Redesigning a minibinder for a Zobellia AraC-type domain

The target was an AraC-type helix-turn-helix domain from Zobellia. Its site was a mostly helical surface, with a hydrophobic patch bordered by polar and charged residues.

Target sequence: MLSPSEIMVTSPDQEFLNRVIELLEMNIMDAKFNAESLTSALSMSRSAVYNKFKEYTGLSTGEFIRRFRLKRAKQLLETTDLTVKEILYMSGSNTASYFTKCFKKVYGELPKEYQASRRQEDKATKEALL

Starting 70-residue minibinder: MSSSLSDEELEALAEALLKKLDAEGVPENEMFKRFPRFIKENLKSEDDRADFIFLFVKKVRFIRERRRRR

In silico complex, binder last:
């Protein structure tokens, strides 16, 4: 039974965005979760979903999902000692070549090069403290 | 289009929007009506706009959950 506070209606845009982010969070590690999966889970027409993403960001539905995954992968690369392979898995990014290309665009280095230079800096710093 | 804002800058923008809406007394169910305009005025990169959505939706969701518990 709905209480009076539950009768207060959230705007359609707010409900849409909440649902999208919730679904992406729930399915982040599932590499098979794609634009068709998201559209189907939202129970909306393909054009309606596309128009909303276009309105908010200018991205397609697929591009929005890929950005979410890239952001998670970037966060993991910055905050953990996980390998690039582990980071790809945990962010649902099965296409290593695409991730590598996007990462280089953002960081200026390939992921392996970035890790190698970070590990060399850490080793040099650790040795200096000895 | 490449990202032009740091995570710290996006965080600051999200907090600024929340403070503005709160100061104006905007009801929770109207927060996202102004959202497309705010995004266009403050974020030029498509990637920055997506990153902002990830952040702002979580912040509003957290606020709503706390109010429901009270």
């Amino acid at each position: 039974m709905l209480s009076p506070s539950e009768i207060m209606v959230t705007s359609p845009d707010q409900e849409f965005l909440n649902r999208v982010i919730e679904l992406l969070e729930m399915n982040i590690m599932d590499a098979k979760f794609n634009a068709e999966s998201l559209t189907s889970a939202l129970s909306m027409s393909r054009s309606a979903v596309y128009n909303k993403f276009k309105e908010y960001t200018g991205l397609s539905t697929g591009e929005f999902i890929r950005r979410f995954r890239l952001k998670r992968a970037k966060q993991l690369l910055e905050t953990t000692d996980l390998t690039v392979k582990e980071i790809l898995y945990m962010s649902g990014s099965n296409t290593a070549s695409y991730f590598t290309k996007c990462f280089k665009k953002v960081y200026g280095e390939l992921p392996k090069e970035y890790q190698a230079s970070r590990r060399q800096e850490d080793k040099a710093t650790k040795e200096a403290l000895l | 289009m490449s990202s032009s804002l740091s995570d710290e800058e996006l965080e600051a923008l999200a907090e600024a929007l929340l403070k503005k809406l709160d100061a104006e007394g905007v009801p929770e169910n109207e927060m996202f009506k102004r959202f497309p305009r705010f995004i266009k005025e403050n974020l030029k990169s498509e990637d920055d706009r997506a990153d902002f959505i990830f952040l702002f939706v979580k912040k509003v969701r957290f606020i709503r959950e706390r109010r429901r518990r009270r």

All structures and binding effects described here were predicted by computation, not measured.

Initially, binder helix 3 placed Ala50, Ile53, Phe54 and Val57 on the patch. Binder Asp47 and Asp51 formed salt bridges with target Arg67, and binder Lys58 and Arg61 with target Glu25. Helix 2 lay against target Gln14, Leu17 and Tyr56. Each step changed the parent sequence, meaning the best binder so far, and was judged against it.

1. With p.Phe35Tyr, p.Glu46Lys, p.Arg49His and p.Phe54Leu, predicted affinity was far lower. Binder Phe54 had nestled among target Ile21, Phe64, Arg67, Phe68 and Lys71, a pocket that leucine may have underfilled. No reliable pose emerged, however, and no single change could be blamed.

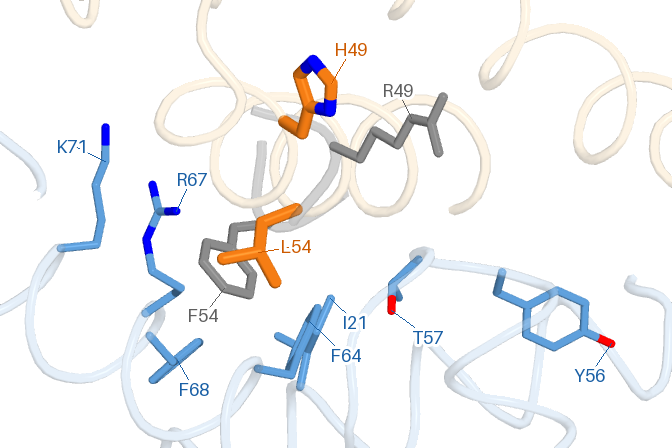
Changes p.Phe54Leu and p.Arg49His near target Thr57, Phe64 and Phe68, with old side chains gray, new ones orange and target residues blue. These views use one predicted model apiece and draw its polar contacts as dashes; the text goes by what most predictions agree on, which may be fewer bonds.

2. Combining p.Phe35Asp, p.Pro36Tyr, p.Ile53Val and p.Val57Phe was predicted to destabilize the complex greatly. All four original residues had touched target Leu17 or Tyr56. The variant could not be placed with confidence, but charge beside this greasy surface, or crowding at binder position 57, may have hurt.

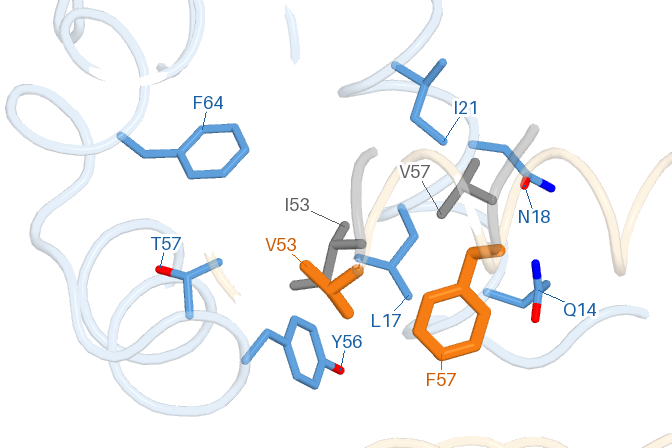
Changes p.Ile53Val and p.Val57Phe near target Leu17, Ile21 and Tyr56.

3. The set p.Asp7Ser, p.Glu28Ala, p.Glu46Ile and p.Arg61Tyr was expected to reduce affinity sharply. It removed the charges behind salt bridges from binder Asp7 (helix 1) to target Lys71 and from binder Arg61 to target Glu25. That was a plausible cost, though the new arrangement was uncertain.

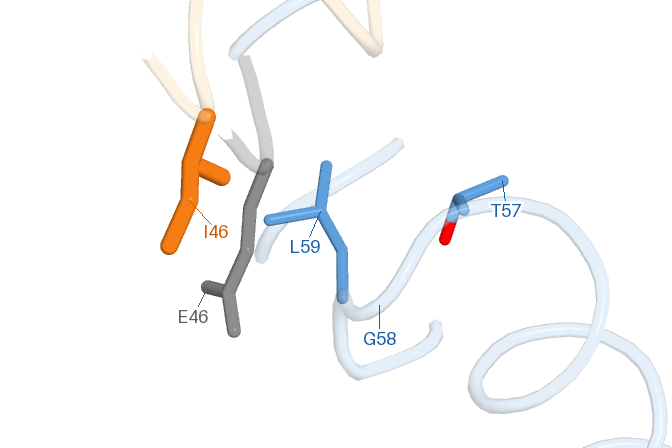
Change p.Glu46Ile beside target Thr57, Gly58 and Leu59.

4. Predicted affinity was much lower after p.Asp7Glu, p.Phe54Tyr, p.Val57Gln and p.Arg61Tyr. Binder Val57 had rested against target Leu17, Asn18 and Ile21. Polar groups there and at position 54 may have been costly to bury, but no dependable structure showed this.

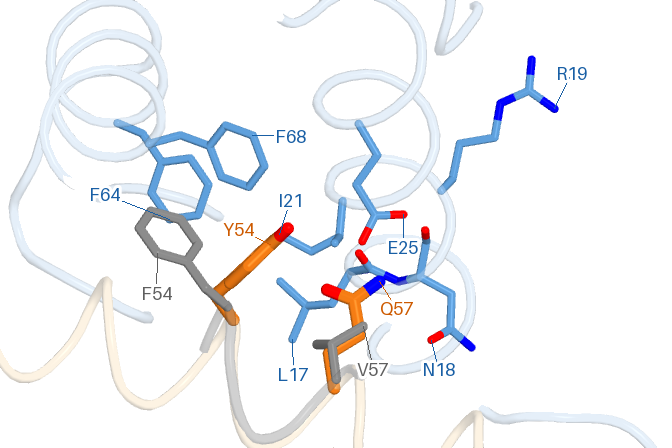
Changes p.Phe54Tyr and p.Val57Gln overlaid on the parent pose, near target Leu17, Ile21 and Phe68.

5. Together, p.Ala50Leu, p.Phe54Ala, p.Val57Asn and p.Arg64Asn were predicted to destabilize the complex severely. The pose was unresolved. Helix 3 lost its central ring and gained bulk where Ala50 had met target Phe64 and Arg67, probably spoiling the fit.

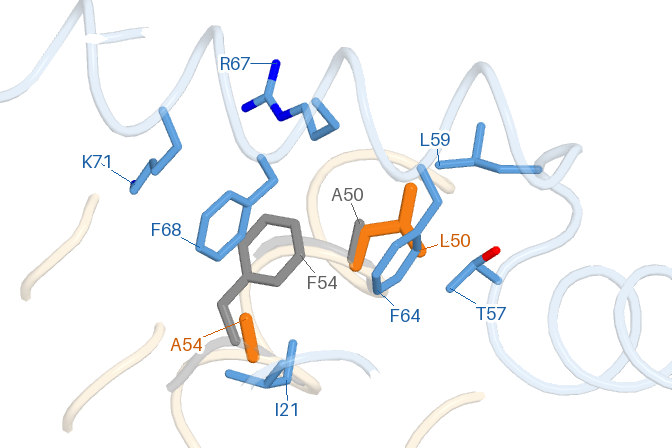
Changes p.Ala50Leu and p.Phe54Ala overlaid on the parent pose, near target Phe64 and Arg67.

6. The pair p.Asp47Tyr and p.Arg49Leu gave far lower predicted affinity. Binder Tyr47 touched target Arg67 and Val106 but could not keep aspartate's salt bridge, while Leu49 still met target Thr57. The binder shifted, and its Phe35 left target Tyr56, suggesting disruption beyond helix 3.

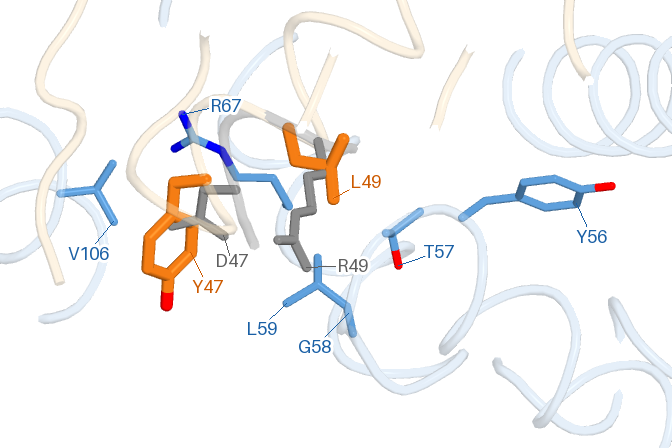
Changes p.Asp47Tyr and p.Arg49Leu near target Thr57, Arg67 and Val106.

7. Introducing p.Phe35His and p.Phe54Met was expected to reduce affinity. Both positions kept their target neighbours, so their contacts explained little, although binder Arg64 lost its hydrogen bond to target Thr10. Polar histidine and flexible methionine may have suited these hydrophobic surfaces less well than phenylalanine.

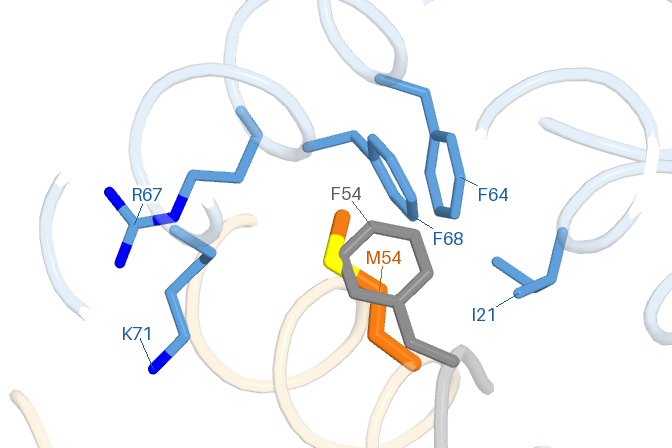
Change p.Phe54Met among target Ile21, Phe64 and Phe68.

8. With p.Ile39Arg and p.Glu46Pro, predicted affinity was higher. In binder helix 2, the longer Arg39 lay against target Tyr56, which isoleucine had only grazed, while binder Phe35 and Pro36 withdrew from it. Binder Pro46 retained only glutamate's contact with target Leu59. Proline may have steadied the start of helix 3, but the two effects were not separated. Both changes entered the parent sequence.

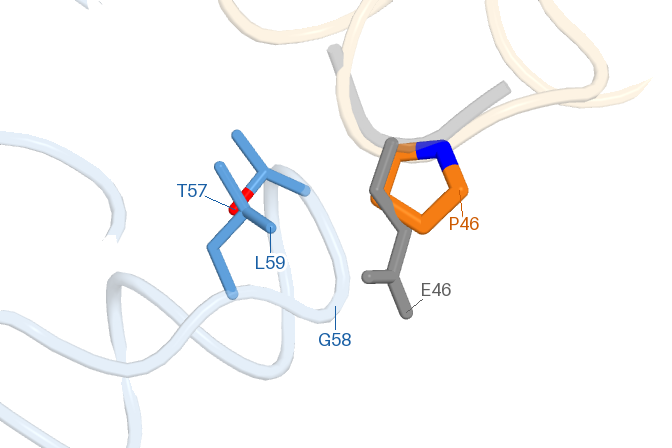
Change p.Glu46Pro beside target Thr57, Gly58 and Leu59.

9. Adding p.Asn29Ser and p.Ser45Asn was predicted to destabilize the complex greatly. In helix 2, binder Asn29 had touched target Met8 and hydrogen-bonded to the backbone of target Val9 and Ser11. Binder Ser45, in a loop, had no lasting target partner. Without a trustworthy pose, the cause remained open.

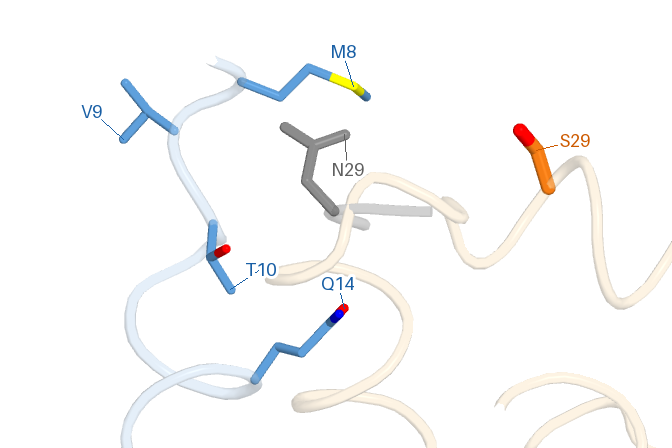
Change p.Asn29Ser overlaid on the parent pose, near target Met8 and Val9.

10. The combination p.Asn29Phe, p.Pro46Val, p.Val60Leu and p.Arg64Lys had much lower predicted affinity. No clear binding geometry emerged. Possible costs included losing the proline and disturbing hydrogen bonds from binder Asn29 and Arg64 to target Val9 and Thr10, respectively.

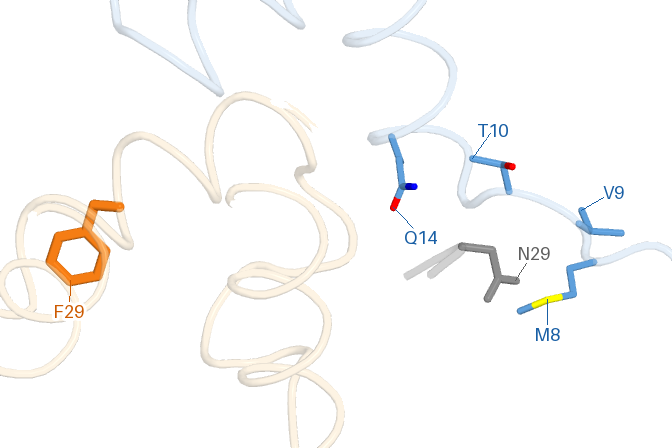
Change p.Asn29Phe overlaid on the parent pose, near target Val9 and Thr10.

11. Predicted affinity was lower with p.Phe32Tyr and p.Asp47Glu. Binder Tyr32, in helix 2, stayed against target Gln14 and Leu17, whereas the longer Glu47 touched target Arg67 without the former salt bridge. Backbone hydrogen bonds from binder Asn29 to target Ser11 and binder Met31 to target Gln14 also disappeared, perhaps with too little compensation.

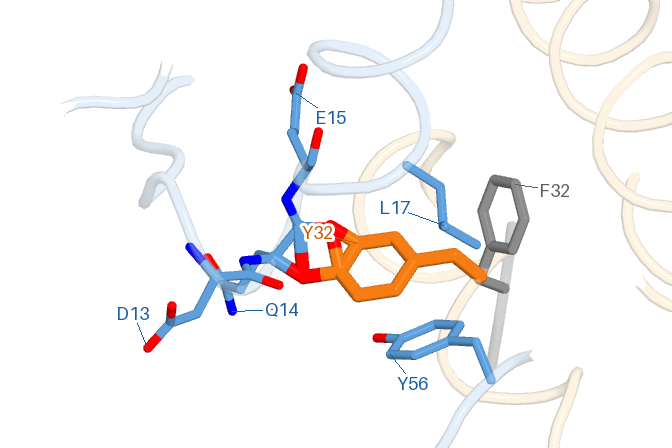
Change p.Phe32Tyr near target Gln14 and Leu17.

12. Making p.Asn29Ser, p.Phe32Tyr, p.Pro36Leu and p.Asp47Glu together was expected to enhance affinity. Binder Leu36 reached target Asp13, Leu17 and Tyr56, where the parent's proline had no consistent contact. Ser29 traded asparagine's contacts for a backbone hydrogen bond to target Gln14, which the side chain of binder Glu28 also engaged. Tyr32 and Glu47 behaved as in step 11, so the difference lay with positions 29 and 36. Leucine plausibly added hydrophobic coverage and regularized helix 2, but was never tested alone. All four changes were carried forward.

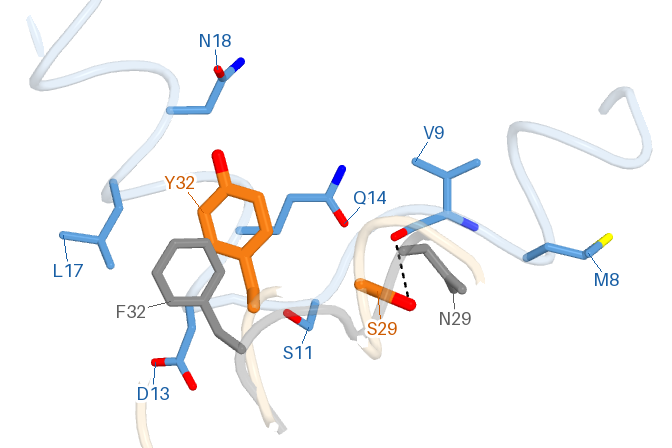
Changes p.Asn29Ser and p.Phe32Tyr near target Val9, Gln14 and Leu17.

13. After p.Tyr32His, p.Leu36Trp, p.Arg39Leu and p.Lys58Gln, predicted affinity was far lower. The binder moved, and its residues 28, 29 and 32 let go of target Gln14. Binder Leu39 lacked arginine's hydrogen bond to the target Tyr56 backbone. New hydrogen bonds, from His32 to target Ser11 and Gln58 to target Glu25, apparently did not compensate.

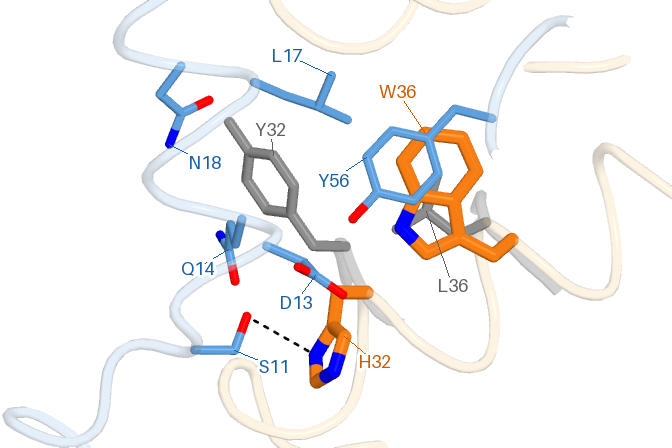
Changes p.Tyr32His and p.Leu36Trp near target Ser11, Leu17 and Tyr56.

14. The changes p.Met1Leu and p.Glu15Gln left predicted affinity essentially unchanged. Neither position, at the binder's amino terminus and in helix 1, engaged the target steadily before or after. The parent sequence was retained.

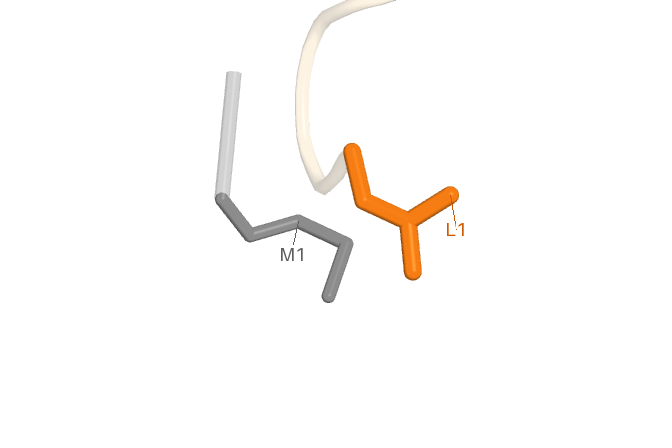
Change p.Met1Leu, with the parent overlaid on the new pose and no target residue nearby.

15. Pairing p.Glu15Gln with p.Leu55Ala was expected to reduce affinity greatly. Neither position held a target contact, yet binder Asp51 lost its salt bridge to target Lys71. Because step 14 had tolerated Gln15, suspicion fell on removing Leu55, which may have supported helix 3 within the binder's fold.

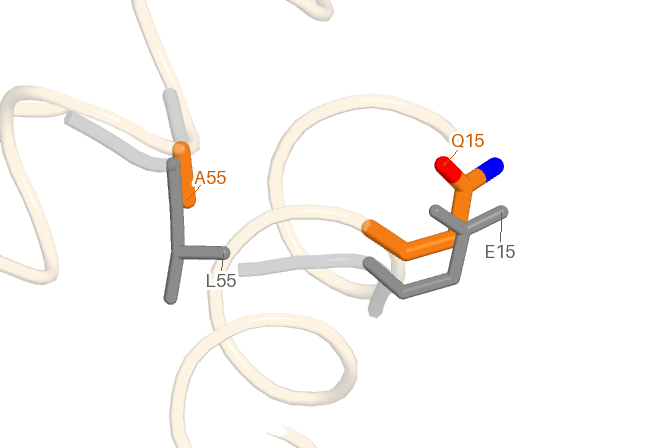
Changes p.Glu15Gln and p.Leu55Ala, with no target residue close enough to draw.

16. The set p.Asp7Pro, p.Ser29Leu, p.Phe54Tyr and p.Val57Met was predicted to destabilize the complex severely. Binder Asp7 had formed salt bridges with target Lys71 and Lys74, which proline could not supply, and position 54 again gained a hydroxyl. The placement was too uncertain to weigh these explanations.

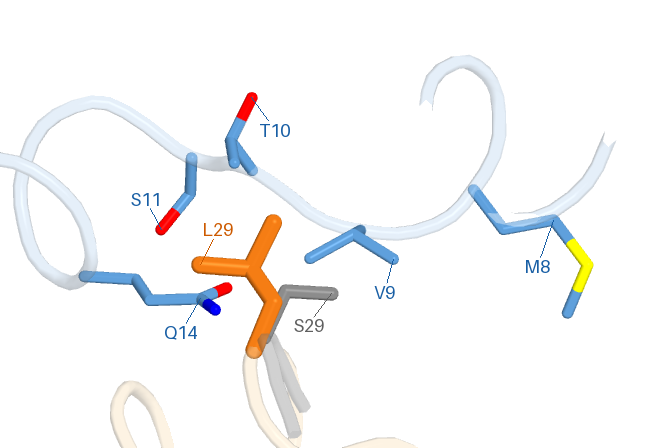
Change p.Ser29Leu overlaid on the parent pose, near target Ser11 and Gln14.

17. Predicted affinity was much lower with p.Ser29Asp, p.Ile53Met, p.Phe54Met and p.Arg61Phe. Binder Phe61 lost arginine's bonds to target Asn18 and Glu25, and Asp29 lost the hydrogen bond to target Gln14. Binder Met54 no longer reached target Ile21 or Lys71, while Met53 swapped target Tyr56 for Leu17 and Phe64. Both polar anchoring and pocket filling probably suffered.

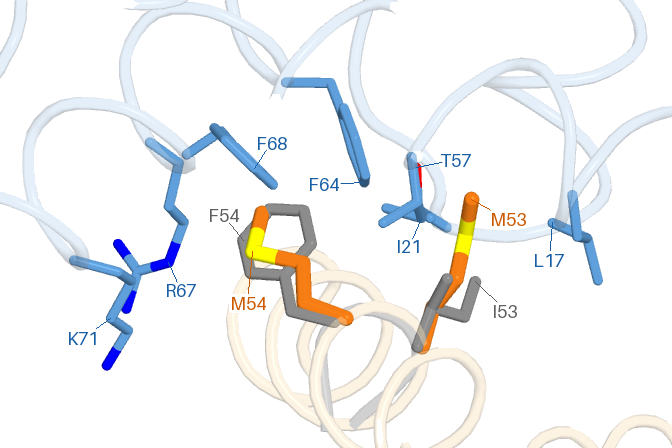
Changes p.Phe54Met and p.Ile53Met near target Leu17, Ile21 and Phe64.

18. Combining p.Glu28Trp, p.Arg39His, p.Ala50Gln and p.Arg64Tyr was expected to reduce affinity sharply. Binder Trp28 and Tyr64 met target Met8, but hydrogen bonds from binder positions 28 and 29 to target Gln14 vanished. Although Gln50 bonded to the target Phe64 backbone, the pose shifted, and binder Asp51 and Phe54 lost interactions with target Arg67. Bulk at position 50 may have contributed.

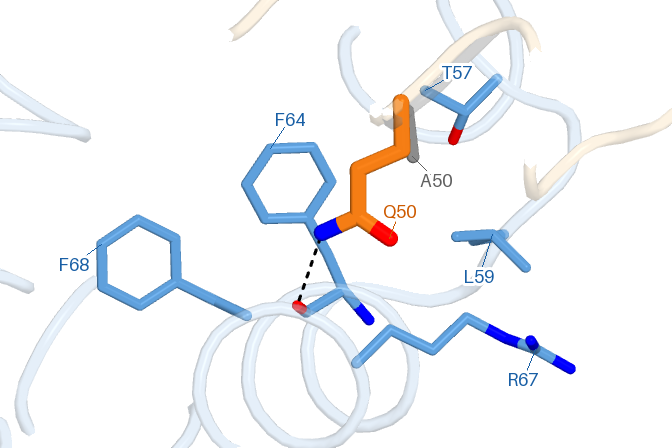
Change p.Ala50Gln near target Leu59, Phe64 and Arg67.

The best design came from step 12 and had higher predicted affinity than the start, with a confidently modelled interface. It carried p.Asn29Ser, p.Phe32Tyr, p.Pro36Leu, p.Ile39Arg, p.Glu46Pro and p.Asp47Glu.

Final sequence: MSSSLSDEELEALAEALLKKLDAEGVPESEMYKRFLRFRKENLKSPEDRADFIFLFVKKVRFIRERRRRR

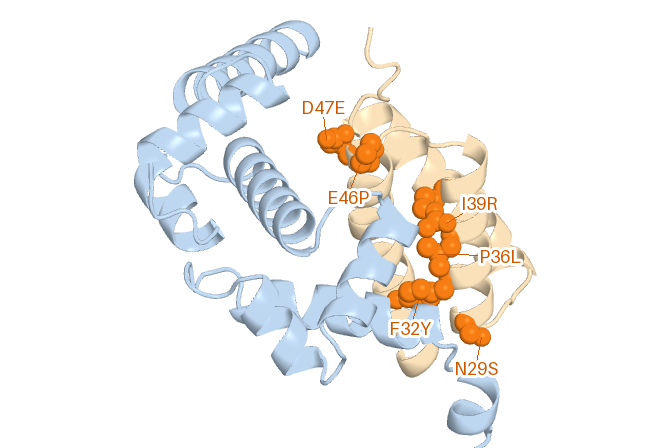
The whole final complex, with the target pale blue, the binder pale orange and side chains differing from the start as orange spheres.

For this target, the predictions favored a hydrophobic face on binder helix 3: phenylalanine at 54 in the pocket around target Ile21, Phe64 and Phe68, small Ala50, and aliphatic Ile53 and Val57. Complementary charges bordered it, with binder Asp7 and Asp51 facing the target's basic Arg67, Lys71 and Lys74, and binder Arg61 facing target Glu25. Pro46 began the helix, and Leu55 probably braced it.

On helix 2, they favored an aromatic ring at 32 and leucine at 36 over target Leu17, arginine at 39 against target Tyr56, and polar residues at 28 and 29 beside target Gln14. They disfavored designs that replaced Phe54, enlarged Ala50, trimmed Leu55, put polar groups on the hydrophobic face or removed the bordering charges. Because changes always came in groups, each single-residue preference remained an inference.